# A helical minibinder against a DUF4878 domain-containing protein

The target is a DUF4878 domain-containing protein from the FCB group of bacteria, and the sequence used here may represent only one domain of it.

Target sequence: MRTVAAIFLVAAALYASPEEDMSRVIDAVYRADGETILNCLSYENQEALATVISMVRLVPEQVSEQLREQLDVQLSPGEVASLTGEEMISVIVDSPFFRSEIPPSRDMISCDSHTMHGDTAYVFITIVNEDSVYSYPMMLQDGSWKISRSFF

The site combines a largely hydrophobic surface formed by several helices with neighbouring strands and the target's C-terminal tail. The binder has 92 residues in three helices, the second of which lies along this surface.

Starting binder: DEDLENAKKALKKMIENFDEDVPFFVLPFLAAFVKLLATVVYALVEKEEEEAKDDDDKEEAKELREFLREEQKFFRRIRRRFRRRRRRRRRR

Here is the predicted structure of the unmutated complex.
């Protein structure tokens, strides 16, 4: 009994709940913390992002212009050419374009619970003054719940 | 040539994988990356036209128009989603 209970307590200490990990992602979005956001993506999404970033670097002058025109972001072509995936995520979520499309305060968002479908957790998210409940799939990878829906 | 094909493929994949029932922060994130990938495609097409010596431009032009049409459809769906949400908030 004691040995089984000790193993159970250690296992519980190794994993946050899916809604706790989703909350960490949303906190990171509001902080523009690209490193934390990147690390909360599944391996598949991280690999796809790396591919996108390599393409962006092929045409840094044109990307620099579009960042200014479309996202209201000021980066020189040289800065674009040296962007890491973490930095690109931070630039996008900190942009006026992105900020205008999300709730103005982190406090408006709740990650309430989850349900399991096989190995996939669906986290339920609500936003103050909205009737809709959003759900988003996460999968367990490397000891934490990752955003598993393919972006790319 | 290989870079252009990879960029077109990535852009098409992002648009096709779009799920209208996603969390609020995913939509503008995807929109930003679609804009950036479209920029890459445009720039690489322009570079190939400057270097091209044959008349295979008709097929490339059709493919580019299709990608642009898909991009426009994607942004129209996003704008409709945001307009619907804003109207619901005002009624509350």
């Amino acid at each position: 009994m004691r040995t089984v209970a000790a193993i159970f307590l250690v296992a519980a200490a190794l994993y946050a709940s899916p809604e706790e990990d989703m909350s960490r992602v949303i906190d990171a979005v509001y902080r523009a913390d690209g490193e934390t956001i990147l690390n909360c993506l599944s391996y598949e999404n991280q690999e796809a992002l790396a591919t996108v970033i390599s393409m962006v670097r092929l045409v840094p002058e044109q990307v620099s212009e579009q960042l200014r025109e479309q996202l209201d972001v000021q980066l020189s072509p040289g800065e674009v050419a040296s962007l890491t995936g973490e930095e690109m995520i931070s630039v996008i979520v900190d942009s006026p374009f992105f900020r205008s499309e999300i709730p103005p305060s982190r406090d408006m968002i709740s990650c309430d619970s989850h349900t399991m479908h096989g190995d996939t957790a669906y986290v339920f998210i609500t936003i103050v003054n909205e009737d809709s409940v959003y759900s988003y799939p996460m999968m367990l990878q490397d000891g934490s719940w990752k955003i598993s829906r393919s972006f790319f | 040539d290989e870079d252009l094909e990879n960029a077109k493929k990535a852009l098409k994949k992002m648009i096709e994988n779009f799920d209208e029932d996603v969390p609020f922060f995913v939509l503008p994130f995807l929109a930003a990356f679609v804009k950036l990938l479209a920029t890459v495609v445009y720039a690489l097409v322009e570079k190939e036209e400057e270097e091209a010596k044959d008349d295979d431009d008709k097929e490339e032009a059709k493919e580019l128009r299709e990608f642009l049409r898909e991009e426009q459809k994607f942004f129209r769906r996003i704008r409709r989603r945001f307009r619907r949400r804003r109207r619901r908030r005002r009624r509350r």

All structures and outcomes here are computed, and no statement about binding has been tested experimentally. Each mutant carries several binder mutations and is compared with the parent, the best design up to that point.

## The central helix and its hydrophobic surroundings

The first mutant combines V22→Q, V26→F and L37→M, and its predicted affinity is essentially unchanged. Q22 reaches target R149, F26 adds target I147 to the valine's contacts with Y136 and F151, and M37 extends from target V52 to M55. The extra contact brings no net gain, so the starting design remains the parent.

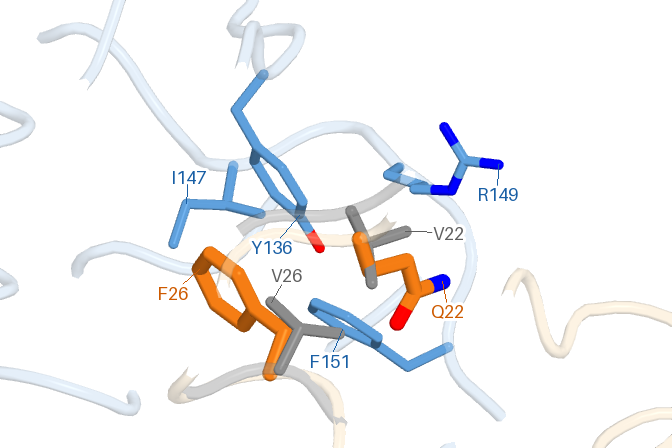
V26→F and V22→Q beside target Y136, I147, R149 and F151, with old side chains in gray, new ones in orange and target residues in blue. Only one of the repeated predictions is pictured each time, with dashes for its possible hydrogen bonds; a bond that most other predictions lack is treated as absent in the text.

With L30→P, F33→L and R86→Q, predicted affinity falls. F33 sits among target L49, V52, M88, I92 and F152, whereas leucine retains only L49 and picks up F151. P30 loses the leucine's contact with target F151, and position 86 is peripheral in both forms. An underfilled pocket and a proline within a helix are both plausible causes.

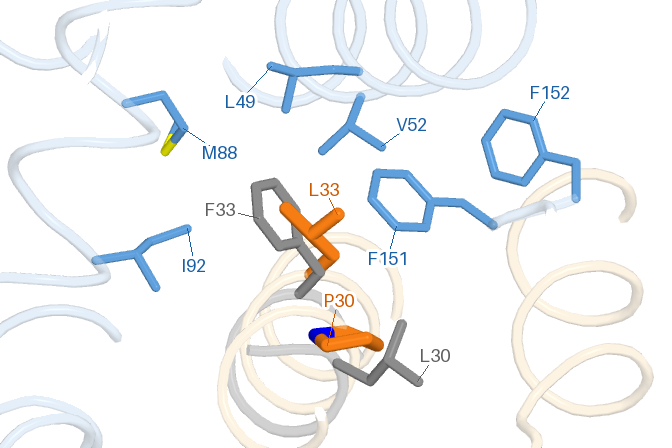
F33→L and L30→P with target L49, V52, M88, I92, F151 and F152.

The mutant carrying A7→Y, F29→L and F82→M ranks higher and becomes the parent. In helix 1, Y7 rests against target M55, which alanine only grazed. L29 trades target I89, V93 and F98 for I92 and F152, while M82 in helix 3 adds target F97 to its contact with E101. The hydrophobic surfaces may fit together better, although no single mutation can be credited.

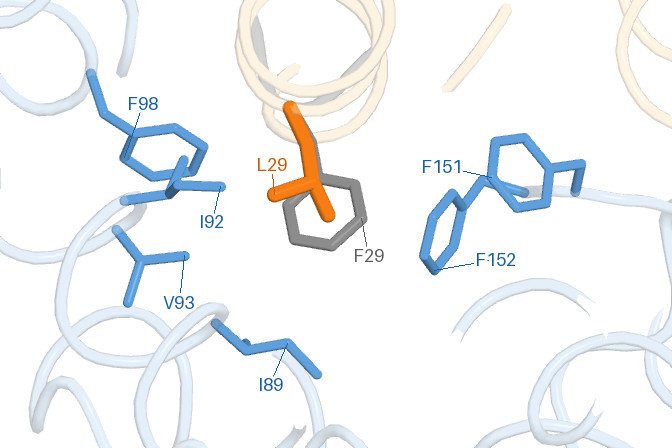
F29→L among target I89, I92, V93, F98, F151 and F152.

Predicted binding is much weaker after A10→S, P28→A and L37→N, and the complex can no longer be modelled reliably. In the parent, P28 lies against target F97, F98 and E101, L37 covers target V52 and M55, and A10 has no consistent partner. Removing the proline ring and placing a polar amide on a nonpolar patch could each be costly.

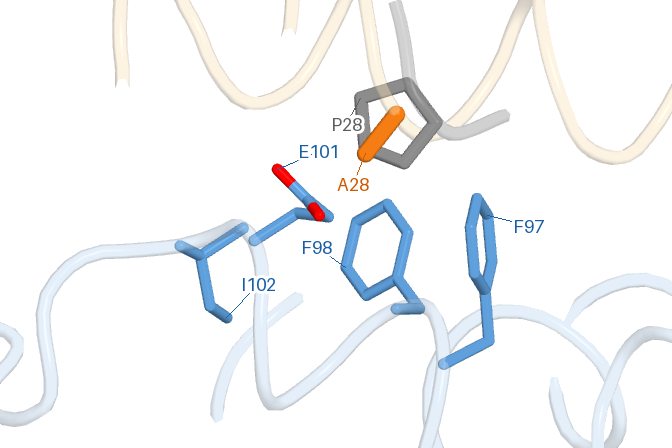
P28→A near target F97, F98, E101 and I102.

## The polar rim and adjoining loops

D3→E, M82→H and R89→K together send computed binding sharply down. E3 loses the aspartate's hydrogen bond to target S54. K89 keeps neither the arginine's salt bridge to target E130 nor its hydrogen bond to the E101 backbone. H82 does hydrogen-bond to target E101, but leaves F97. Conserving charge seems insufficient where a contact depends on side-chain length and shape.

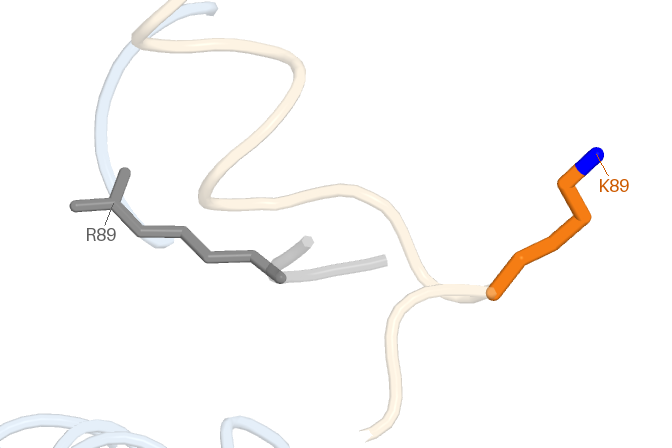
R89→K, with the old binder superimposed on the new pose and no target residue near enough to be drawn.

For N17→K, D21→V and K35→T, predicted affinity is far lower. K17 moves from target R149 to S150 and F152, the backbone of V21 hydrogen-bonds to target R149, and T35 still meets target Q70. These contacts do not readily explain the drop, though a lysine near R149 could be electrostatically unfavourable.

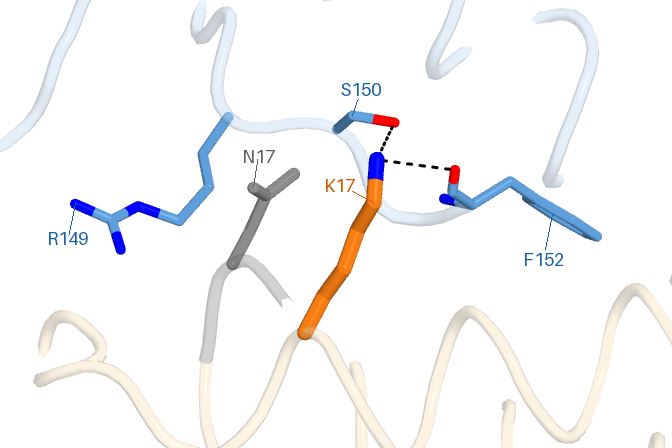
N17→K beside target R149, S150 and F152.

A mutant with L4→V, N17→D and P28→E also ranks far lower. The binder shifts, and E28 abandons target F97, F98 and E101 for a hydrogen bond to Y136 and a salt bridge to R149. V4 and D17 have no lasting partners, and binder F24 loses target I26, Y30 and P103. As with alanine at position 28, the result suggests that proline helps seat the start of helix 2.

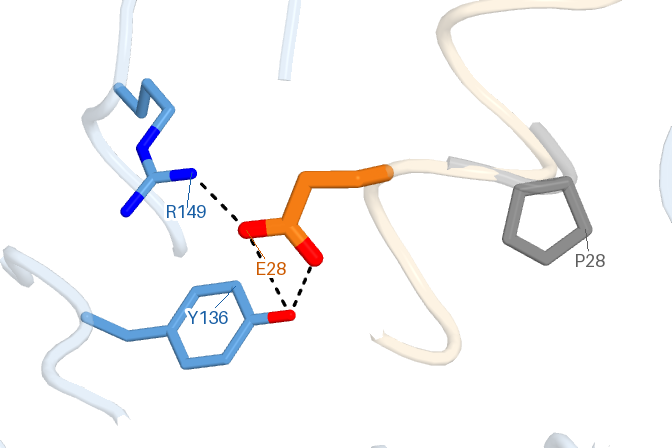
P28→E with target Y136 and R149, the old binder superimposed on the new pose.

## Along the length of helix 2

When V22→L, F25→H and K35→S are combined, predicted affinity falls steeply and no dependable placement is found. The parent's F25 nestles among target M22, V25, I26, V29 and I147, while V22 touches target Y136 and K35 meets target Q70. Putting a polar histidine into so hydrophobic a pocket is the likeliest problem, although K35 has now been shortened in two poor mutants.

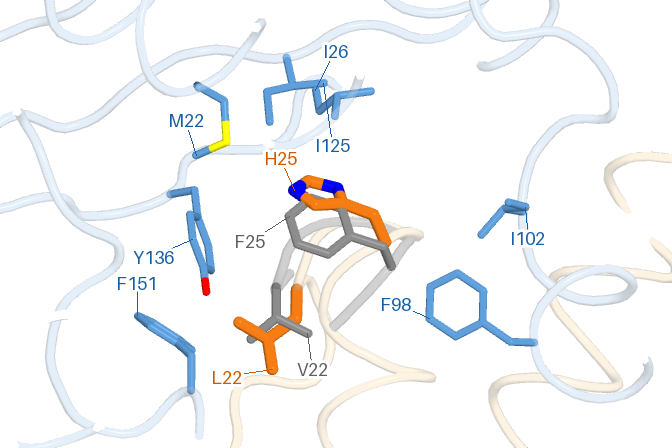
F25→H and V22→L with target M22, I26, F98, I102, I125, Y136 and F151.

Computed binding likewise goes far down with D3→T, L36→P and R79→D, again leaving the binder's position uncertain. In the parent, L36 lies against target L67 and M88, D3 hydrogen-bonds to target S54, and R79 has no regular partner. Proline cannot donate a backbone hydrogen bond, so it probably distorts the middle of the main binding helix.

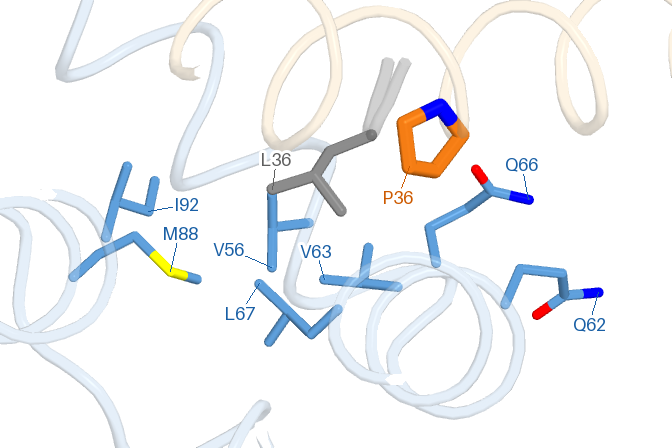
L36→P near target V56, Q62, V63, Q66, L67, M88 and I92.

With L36→I, L37→M and K47→R, predicted binding is stronger, and all three mutations pass into the next parent. I36 keeps target L67 and exchanges M88 for V63. M37 covers target V52 and M55, as leucine did, and R47 only brushes target L58 and V59. A subtle improvement in hydrophobic fit is plausible, but L37→M also appeared in the neutral first mutant, so it may not suffice alone.

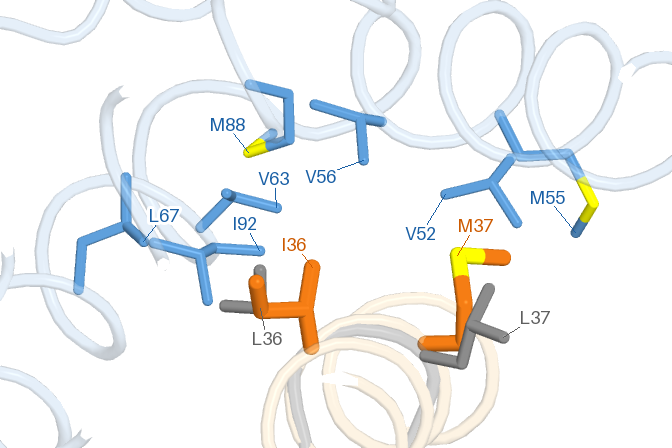
L36→I and L37→M against target V52, M55, V56, V63, L67, M88 and I92.

## Around the target's strands and C-terminal tail

The combination of V22→Q, V26→F and F33→L ranks lower. Q22 hydrogen-bonds to target Y136 and touches R149, while F26 exchanges target F151 for Y136 and I147. L33 keeps target I92 and gains F151, but gives up L49, V52, M88, I89 and F152. The other two mutations were tolerated in the first mutant, and both mutants with L33 fall behind, which points to a need for the larger ring here.

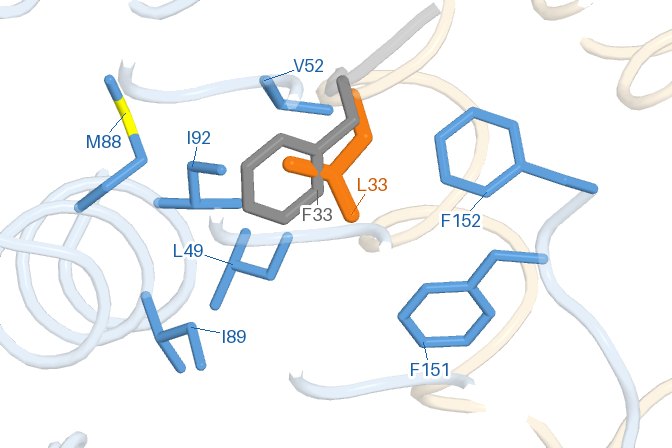
F33→L among target L49, V52, M88, I89, I92, F151 and F152.

Predicted affinity holds about level with A10→M, V26→F and R69→K, so the parent is retained. M10 reaches target A48 and T51, F26 again moves from target F151 to Y136 and I147, and position 69 stays out of the interface. Lost contacts, including the salt bridge from binder R89 to target E130, may offset the additions.

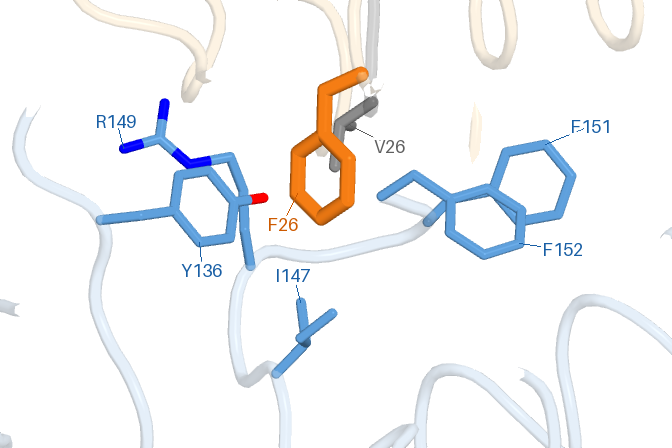
V26→F beside target Y136, I147, R149, F151 and F152.

K13→R, V26→F and A31→V lower predicted affinity substantially. F26 meets target Y136, I147 and F151, V31 presses against target F97 where alanine only skimmed it, and position 13 has no stable partner either way. The contacts offer no clear explanation. Since F26 occurs in neutral mutants, suspicion falls tentatively on V31, whose branched side chain suits a helix less well than alanine.

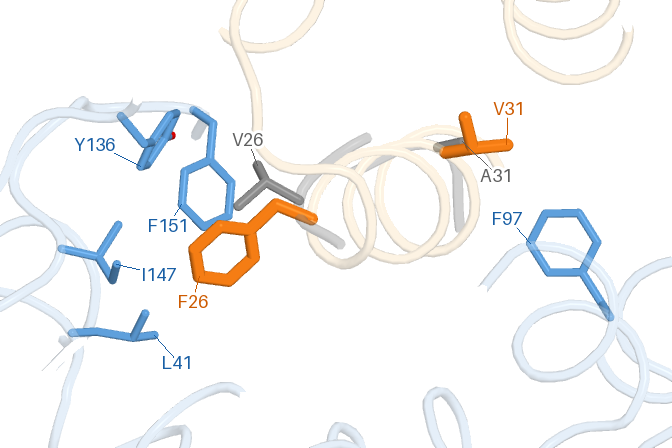
V26→F and A31→V with target L41, F97, Y136, I147 and F151.

After F18→L, L30→Y and R86→I, predicted binding is far weaker. Y30 gains a hydrogen bond to the backbone of target S150 and closer contact with F151, but I86 forfeits the arginine's salt bridge to target E101. Position 18 does not engage the target, so any effect there is probably through the binder's own fold. The lost charge pair and a bulkier residue at position 30 may both contribute.

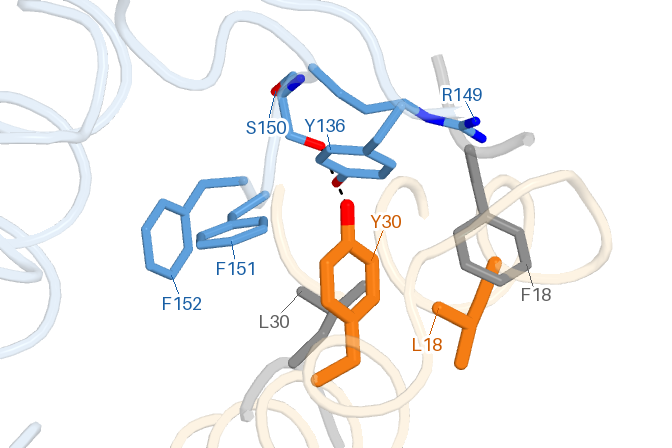
L30→Y and F18→L near target Y136, R149, S150, F151 and F152.

## The edges of the site

Computed binding goes down for F18→L, T39→G and R85→K. T39 lies against target Q62 and Q66, whereas glycine keeps only a glancing contact with Q66. L18 again stays clear of the target, and K85 sits loosely near target E130, S132 and Y134. The binder shifts, and its D3 loses the hydrogen bond to target S54. Glycine may both remove useful surface and loosen helix 2.

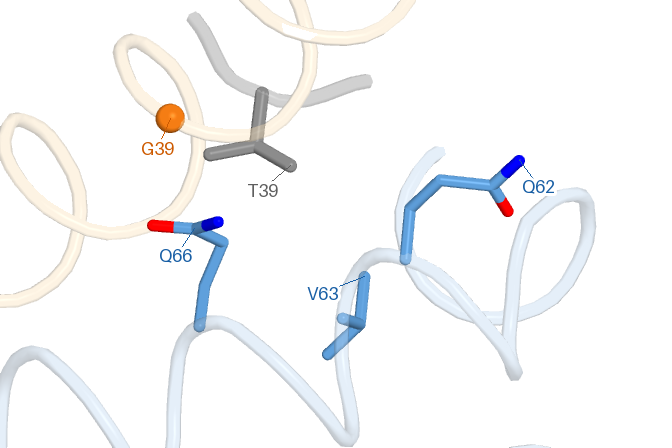
T39→G beside target Q62, V63 and Q66.

With D21→E, V22→Q and Y42→E, predicted affinity rises, and this mutant replaces the parent. E21 and Q22, like their predecessors, only graze the target strand around Y136, and position 42 makes no persistent contact. Elsewhere, binder M14, N17 and R85 gain target F151, R149 and Y134, respectively. The mutated residues' own contacts do not explain the gain, which may reflect a small adjustment of the loop or of surface charge.

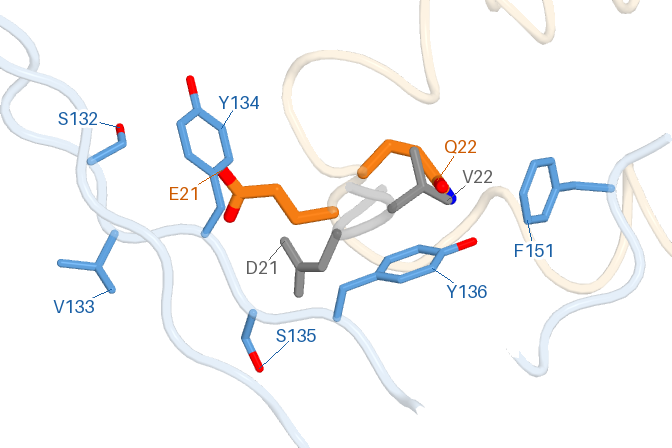
D21→E and V22→Q beside target S132, V133, Y134, S135, Y136 and F151.

## What the target wants from a binder

That last mutant is the best design overall. It ranks far higher than the start, has a confidently predicted interface, and carries A7→Y, D21→E, V22→Q, F29→L, L36→I, L37→M, Y42→E, K47→R and F82→M.

Final binder: DEDLENYKKALKKMIENFDEEQPFFVLPLLAAFVKIMATVVEALVEREEEEAKDDDDKEEAKELREFLREEQKFFRRIRRRMRRRRRRRRRR

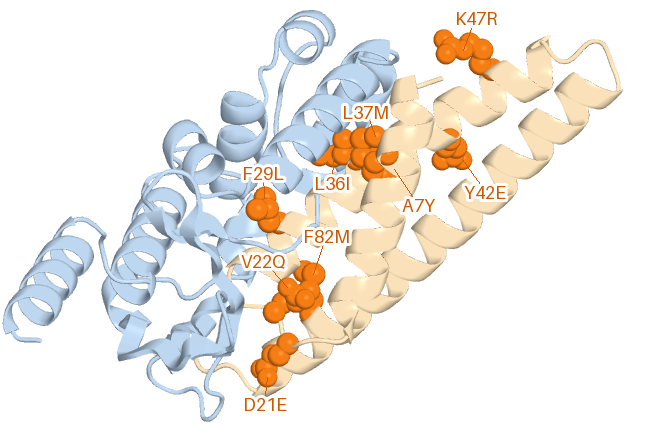
The final complex, with the target in pale blue, the binder in pale orange and side chains that differ from the start as orange spheres.

The predictions favor an unbroken hydrophobic face on helix 2 and the preceding loop. Binder F24, never itself mutated, lies among target I26, Y30, I102, P103, I109 and I127. F25 occupies the pocket around target M22 and I147, P28 meets target F98, and F33 spans target L49, V52, M88, I92 and F152. Aliphatic side chains at binder positions 29, 30, 36, 37 and 40 complete this face, while enlarging V26 to phenylalanine shows no benefit. The flanking helices add Y7 against target M55 and M82 against target F97.

At the rim, the predictions favor retaining specific polar partners: binder D3 with target S54, N17 with target R149, K35 with target Q70, T39 with target Q62 and Q66, and R86 and R89 near target E101 and E130. Binder positions 21, 22 and 42 accept polar or acidic residues.

Because every mutation is tested in company, the cautions are inferences. The predictions argue against proline or glycine in the middle of helix 2, polar residues at positions 25 and 37, replacing P28, shrinking F33, and giving up the rim's salt bridges.